User: The target is a TIGR02646 family protein from an unclassified Candidatus Kentron. Where does this 76-residue minibinder sit on it?

Target sequence: MDENEYRSLYHAVNPFACPFEKAVLARHCGCEHLRYIHIAEREGAGCKGPLARETCLEFLDLLRRNARFALRLVDTSTAPLPHAREIKAQVGGLRGLARALRAADRAATLTMPDTMAPEDQSPGNVIENVHALLRDAMEAYGDMNALPYGEIVKEITRFEGRSRRGRKGKSGHRGAR

Starting binder: SEEEKKKILKIILLQVKFVLEEEGIIKFDEEKVEKEIEKIDDIDEIVSEAEELVEKIESERLREAFKELIEKVMKM

A model of the two together, with the target as the first chain:
Amino acid sequence: MDENEYRSLYHAVNPFACPFEKAVLARHCGCEHLRYIHIAEREGAGCKGPLARETCLEFLDLLRRNARFALRLVDTSTAPLPHAREIKAQVGGLRGLARALRAADRAATLTMPDTMAPEDQSPGNVIENVHALLRDAMEAYGDMNALPYGEIVKEITRFEGRSRRGRKGKSGHRGAR
Amino acid sequence: SEEEKKKILKIILLQVKFVLEEEGIIKFDEEKVEKEIEKIDDIDEIVSEAEELVEKIESERLREAFKELIEKVMKM
């Protein structure tokens, strides 16, 4: 199957692709609306809820805009980032939002809010449900533009793809052994 | 190919049902419906059911997106 034929088929069977597909396929997140699509030898991530997907699209668009500024990219458009930076924006963006929500949910919370739970469903490693995360963010901040992108982009810049997987301090991902 | 077209149309039909459930218009058992859809052998029956359900979608944007998608697949 040539590449043009594959691309045509992919768009036909996955018209509402998950905006965070790179993060999903790399197993950094999941979602209650996630539907895996298999086409020959390739895997794709689809969305069962295109209305909910609009929120994800808006968030990702804002992540890309803020990531371009924070990462000092030459391209200031809202187009998808180059592959390596796109995955940083997706994974780092989701992790940054989750971290910001934990910080905002304070009051009588623990003195070390992001380190006390042992391998909890912690947003630090795997975001189990992107839809729930964005719903919680809208409840906490009220507006997609009101999210703390200054803090979120810090996680985007910190995220190291495969080149940092050898670090022993990050156990969860390397736990294949 | 006609078998690939049929498979794609079945996926689209299921996706339309997911959208209707998301809008709160229907509720359905995913496993049961998948089995029912898999049994359909006639492409025109799949398209007819999908088009009927698409008209029930409240979002105008999604209705037009599905109509356009079905049309493109039928031209494959």

Advisor: The site includes the target's helical Leu9, Ala12 and Val13, loop residues Pro15 and Phe16, strand residue Arg35, and a stretch from Lys48 to Glu54 where a loop enters a helix. The binder meets it mainly with helices 1 and 4. All structures and binding effects here are a prediction model's presumably reasonable guesses, and none is a measurement.

User: What does the candidate with p.Glu22Asp and p.Glu34Asp do?

Advisor: It is inferior by the score to the start, which remains the incumbent. Binder Glu22, in helix 1, hydrogen-bonds to the backbone of target Leu51 and Ala52, while Glu34 in helix 2 has no consistent partner. The candidate cannot be placed reliably. Aspartate may be too short to reach that backbone, but the two substitutions are not separated.

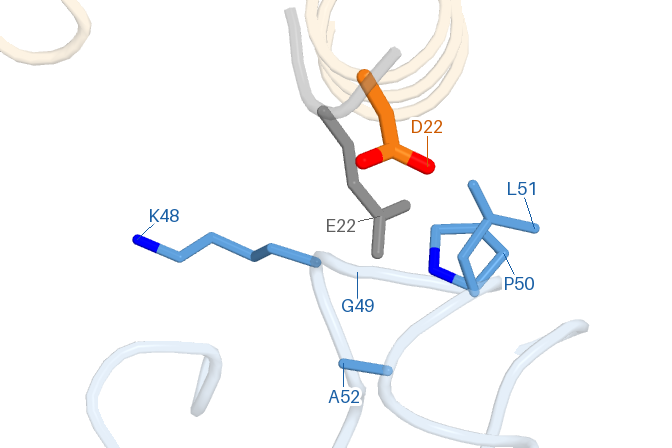
The p.Glu22Asp substitution, old side chain gray and new orange, with target Lys48 through Ala52 in blue. Throughout, dashed lines are the polar contacts of just the one model drawn; a bond that most other predictions lack is treated as absent in the text.

User: And p.Leu62Asn?

Advisor: Predicted affinity falls. Leu62, in binder helix 4, nestles against target Phe16, Pro50 and Leu51, and with asparagine the binding mode becomes uncertain. A polar amide probably suits this hydrophobic patch poorly.

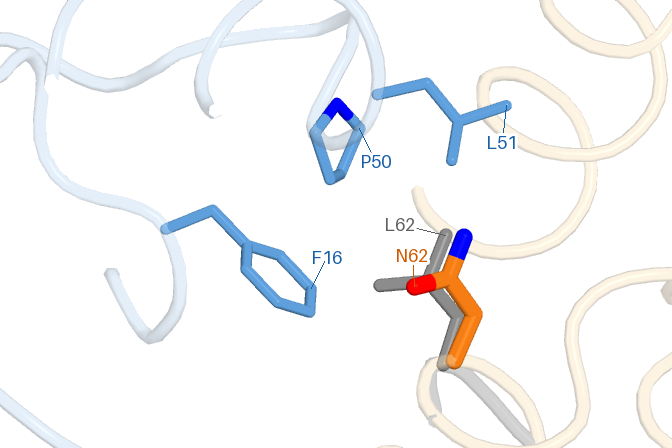
The p.Leu62Asn variant overlaid on the incumbent's pose, beside target Phe16, Pro50 and Leu51.

User: How about p.Glu22Val?

Advisor: It is predicted to be deleterious. Valine cannot accept glutamate's hydrogen bonds from the target backbone, which may explain why no dependable complex emerges.

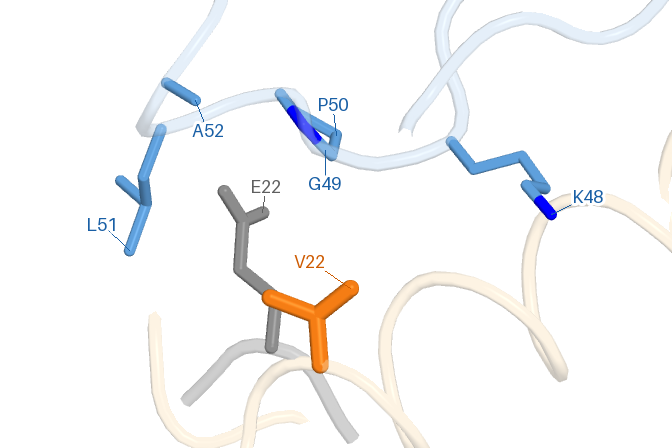
The p.Glu22Val substitution beside target Lys48 through Ala52.

User: What about p.Val19Ala?

Advisor: Predicted affinity rises sharply, making this the incumbent. Valine in binder helix 1 rests on target Pro50, which alanine only grazes. Binder Gln15 also loses its packing against target Phe16 and its hydrogen bond to the Cys47 backbone. These losses do not explain the gain, though a smaller side chain might relieve crowding.

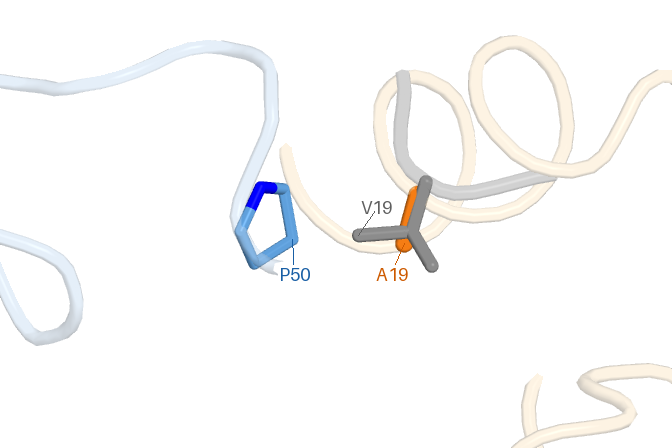
The p.Val19Ala substitution beside target Pro50.

User: And p.Phe18Asp with p.Glu22Phe?

Advisor: The predicted effect is strongly negative. Binder Phe18 lies against target Arg35 and Lys48, and Glu22 against Gly49, Pro50 and Leu51. Replacing both removes one ring and puts another where hydrogen bonds were, leaving no trustworthy placement. Either change could be responsible.

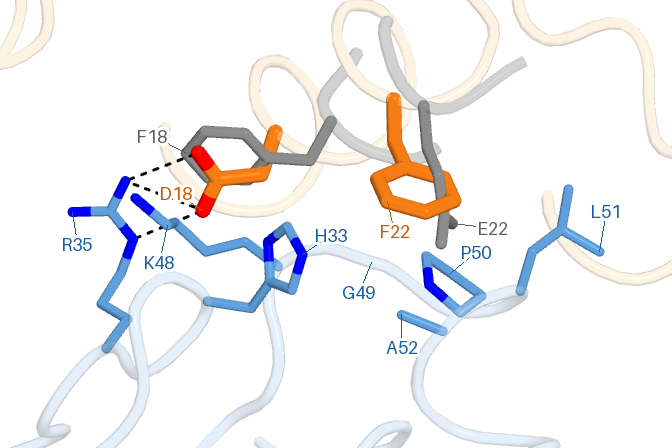
The p.Phe18Asp and p.Glu22Phe substitutions with target His33, Arg35 and Lys48 through Ala52.

User: What happens with p.Lys7Phe and p.Ile11Asn?

Advisor: This candidate is far superior by the score, and both helix 1 substitutions carry forward. Lys7 has no stable contact, whereas phenylalanine leans on target Val13. Asn11 keeps isoleucine's contact with Val13 and adds hydrogen bonds to that residue's backbone and to target Arg35. Binder Glu4 also meets target Leu9. The benefit could come from nonpolar burial, polar pairing or both.

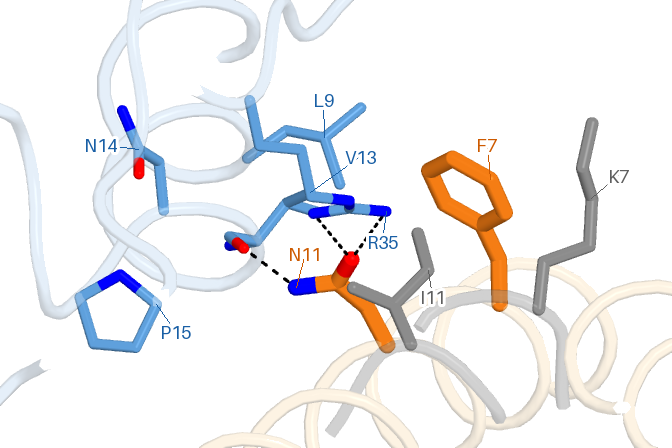
The p.Lys7Phe and p.Ile11Asn substitutions near target Leu9, Val13 and Arg35.

User: And p.Gln15Lys with p.Leu62Glu?

Advisor: Predicted affinity falls steeply. Binder Gln15 only brushes target Phe16, but Leu62 covers the hydrophobic patch, and the candidate has no convincing docking. Burying a charge there is plausibly costly, in line with the asparagine result, although Lys15 may contribute.

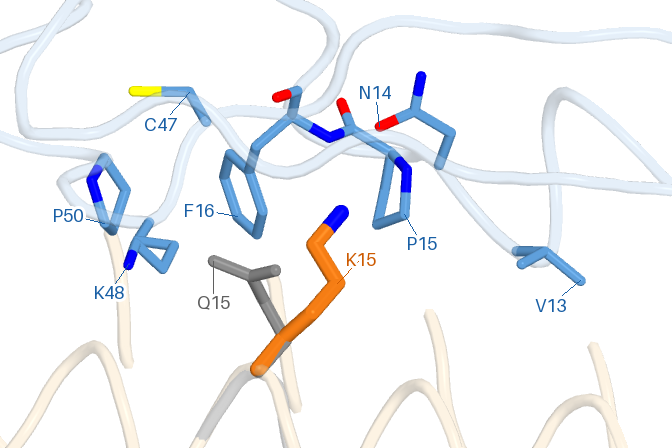
The variant carrying p.Gln15Lys overlaid on the incumbent's pose, near target Val13, Phe16 and Cys47.

User: How do p.Asn11Asp and p.Glu23Leu fare?

Advisor: Together they are predicted to be highly deleterious. Binder Asp11 forms a salt bridge with target Arg35 but gives up asparagine's packing and backbone bond at Val13, and binder Glu4 leaves target Leu9. Leu23 touches target Leu51 just as glutamate does. Aspartate's inability to donate a hydrogen bond is a plausible cause, but it is not tested alone.

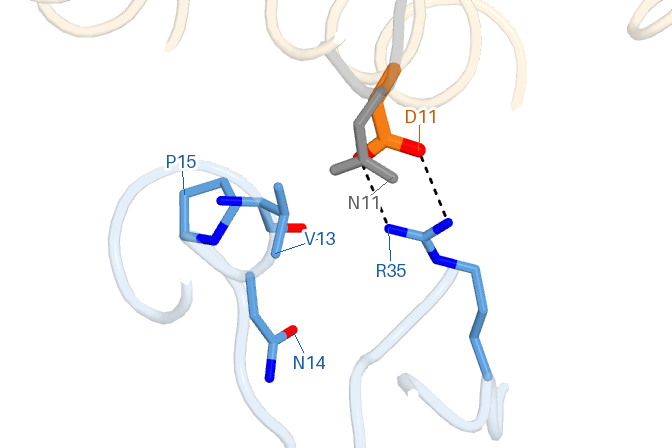
The p.Asn11Asp substitution near target Val13 and Arg35.

User: What about p.Ile12Arg?

Advisor: The predicted effect is positive, and this becomes the incumbent. Ile12 in binder helix 1 makes no lasting contact. Arginine, longer and able to donate hydrogen bonds, reaches the backbone of target Ala12 and lies along Pro15. Binder Leu69 also gains contact with target Phe16.

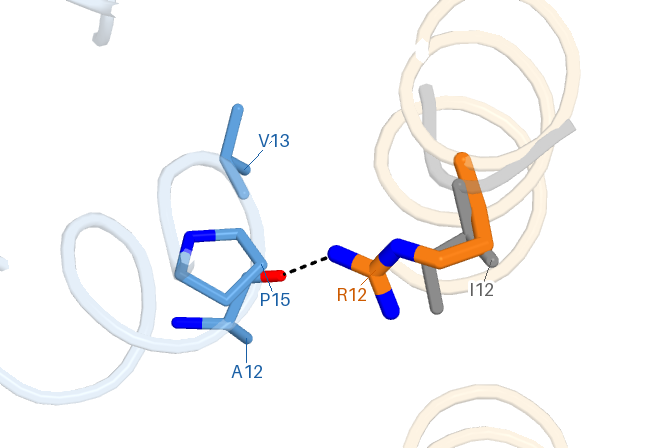
The p.Ile12Arg substitution with target Ala12, Val13 and Pro15.

User: What does p.Glu22Val do in this incumbent?

Advisor: Here it is predicted to be neutral. Valine loses the bonds to target Leu51 and Ala52 and sits against His33, Lys48 and Gly49, while binder Ala19 gains a backbone-to-backbone hydrogen bond with Lys48. Binder Asn11 and Glu30 lose their bonds to target Arg35, and Glu23 leaves target Leu51. The new contacts may offset these losses, so a substitution's cost seems to depend on the surrounding sequence. Glu22 stays.

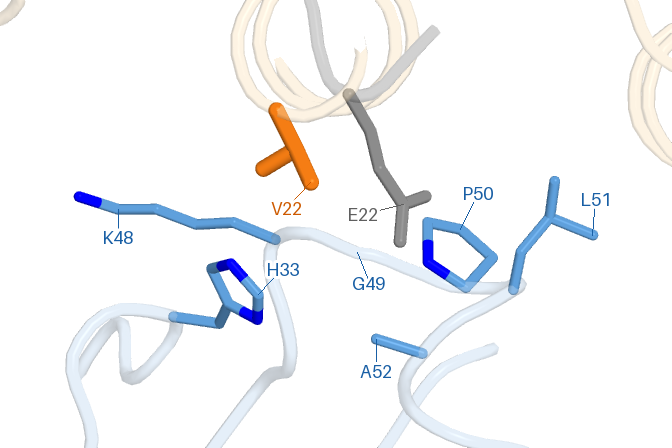
The p.Glu22Val substitution with target His33 and Lys48 through Ala52.

User: And p.Glu4Lys?

Advisor: Predicted affinity holds about level, so the incumbent stands. This position early in helix 1 trades contact with target Leu9 for a salt bridge to target Glu5, while binder Asn11 loses its bond to target Arg35. The changes may roughly cancel.

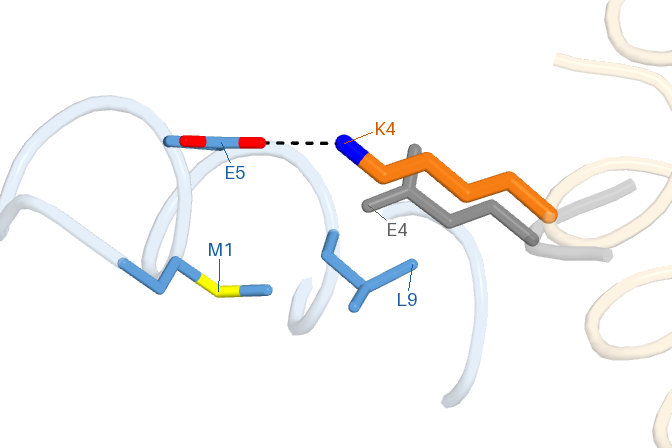
The p.Glu4Lys substitution near target Met1, Glu5 and Leu9.

User: How about p.Glu4Asp with p.Leu14Ile?

Advisor: The candidate is comparable by the score and is not kept. Asp4 still touches target Leu9. Ile14 largely loses leucine's contact with target Arg35, while binder Phe7 picks up target Ile39. Both substitutions preserve side-chain character, perhaps explaining the tolerance.

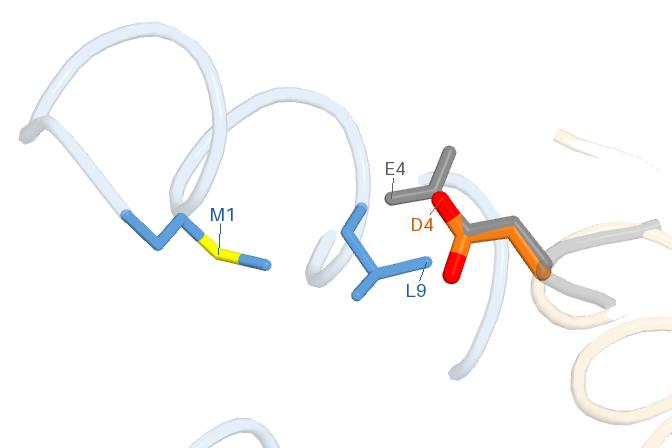
The p.Glu4Asp substitution near target Met1 and Leu9.

User: And p.Leu14Tyr with p.Arg61Leu?

Advisor: That pair is far inferior by the score. In the incumbent, Leu14 rests against target Arg35, and Arg61 in helix 4 forms a salt bridge with target Glu54. The candidate's position is unresolved. Tyrosine may crowd the site and leucine cannot keep the charge pair, but their shares of the loss are unknown.

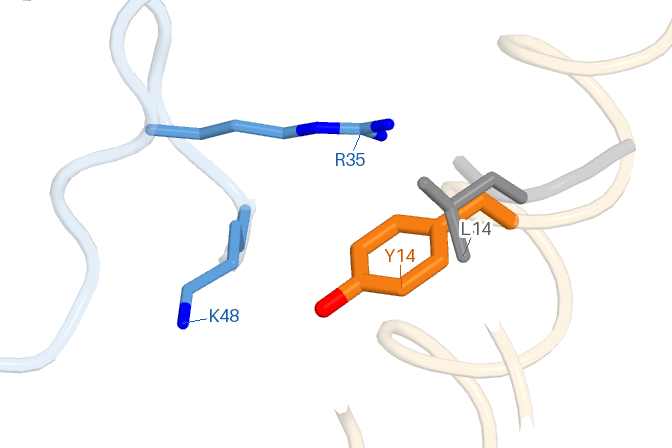
The p.Leu14Tyr substitution near target Arg35 and Lys48.

User: What about p.Phe18Asp with p.Glu30Trp?

Advisor: The predicted effect is negative. Asp18 keeps contact with target Arg35 and Lys48 and adds a salt bridge to Arg35. Trp30, in helix 2, lies against Arg35 but forfeits glutamate's salt bridges to both. Binder Asn11 loses its Arg35 bond, and Glu22 exchanges target Pro50 and the Leu51 backbone bond for a bond to His33. Binder Phe7 gains target Ile39.

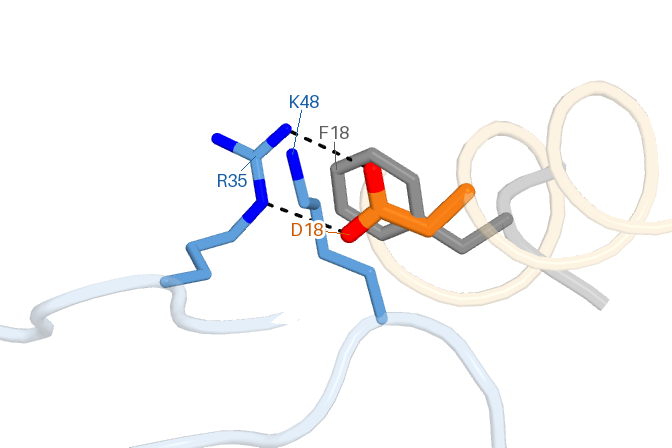
The p.Phe18Asp substitution near target Arg35 and Lys48.

User: And p.Phe18Asp alone?

Advisor: I take that one after the other single substitution, p.Gln15Val, where predicted affinity falls markedly. In this incumbent, Gln15 hydrogen-bonds to the backbone of target Val13. Valine instead touches target Phe16, and binder Ala19 meets target Pro50. Binder Arg12 slips off target Pro15, while Glu30 and Glu34 lose their salt bridges to target Arg35. Glutamine's bond may help position helix 1 for those contacts.

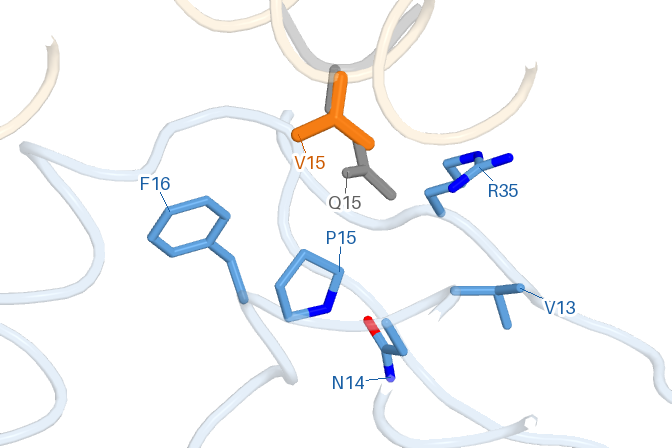
The p.Gln15Val substitution with target Val13, Pro15, Phe16 and Arg35.

User: Then what of p.Phe18Asp by itself?

Advisor: It is predicted to be neutral, and Phe18 stays. Aspartate replaces ring packing on target Arg35 with a salt bridge and still touches Lys48, while binder Asn11 and Glu34 lose their Arg35 bonds. This suggests that the loss when it is paired with p.Glu30Trp comes from the tryptophan substitution, alone or in combination.

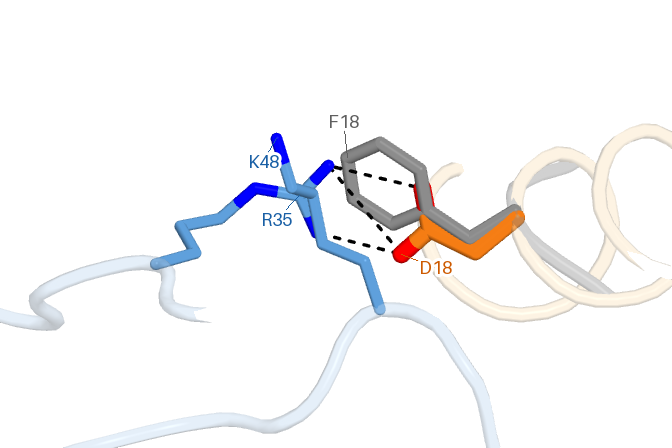
The p.Phe18Asp substitution beside target Arg35 and Lys48.

User: Which design is best overall?

Advisor: The incumbent carrying p.Lys7Phe, p.Ile11Asn, p.Ile12Arg and p.Val19Ala, which is far superior to the start by the score and has a confidently predicted interface.

Final binder: SEEEKKFILKNRLLQVKFALEEEGIIKFDEEKVEKEIEKIDDIDEIVSEAEELVEKIESERLREAFKELIEKVMKM

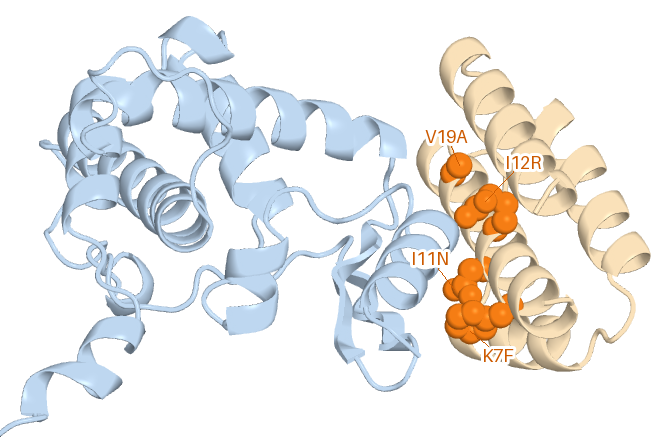
The final complex, with the target pale blue, the binder pale orange and side chains that differ from the start as orange spheres.

User: What does this target want from a binder?

Advisor: The predictions favor hydrogen-bond donors at binder positions 11, 12 and 15, facing target Arg35 and the backbone of Ala12 and Val13. They favor small alanine at 19, opposite target Pro50, and nonpolar leucine at 62, which joins binder Phe66 and Leu69 around target Phe16. Phenylalanine at 7 is supported only together with Asn11.

The best design also keeps Glu22 at the backbone of target Leu51 and Ala52, Glu30 at target Arg35 and Lys48, and Arg61 at target Glu54, although it tolerates valine at 22. Position 4 accepts either charge, and 18 accepts aspartate.

The predictions argue against polar residues at 62, valine at 15 or 19, and probably tryptophan at 30. Aspartate at 11, aspartate or phenylalanine at 22, tyrosine at 14 and leucine at 61 are suspect, but each appears only alongside another substitution.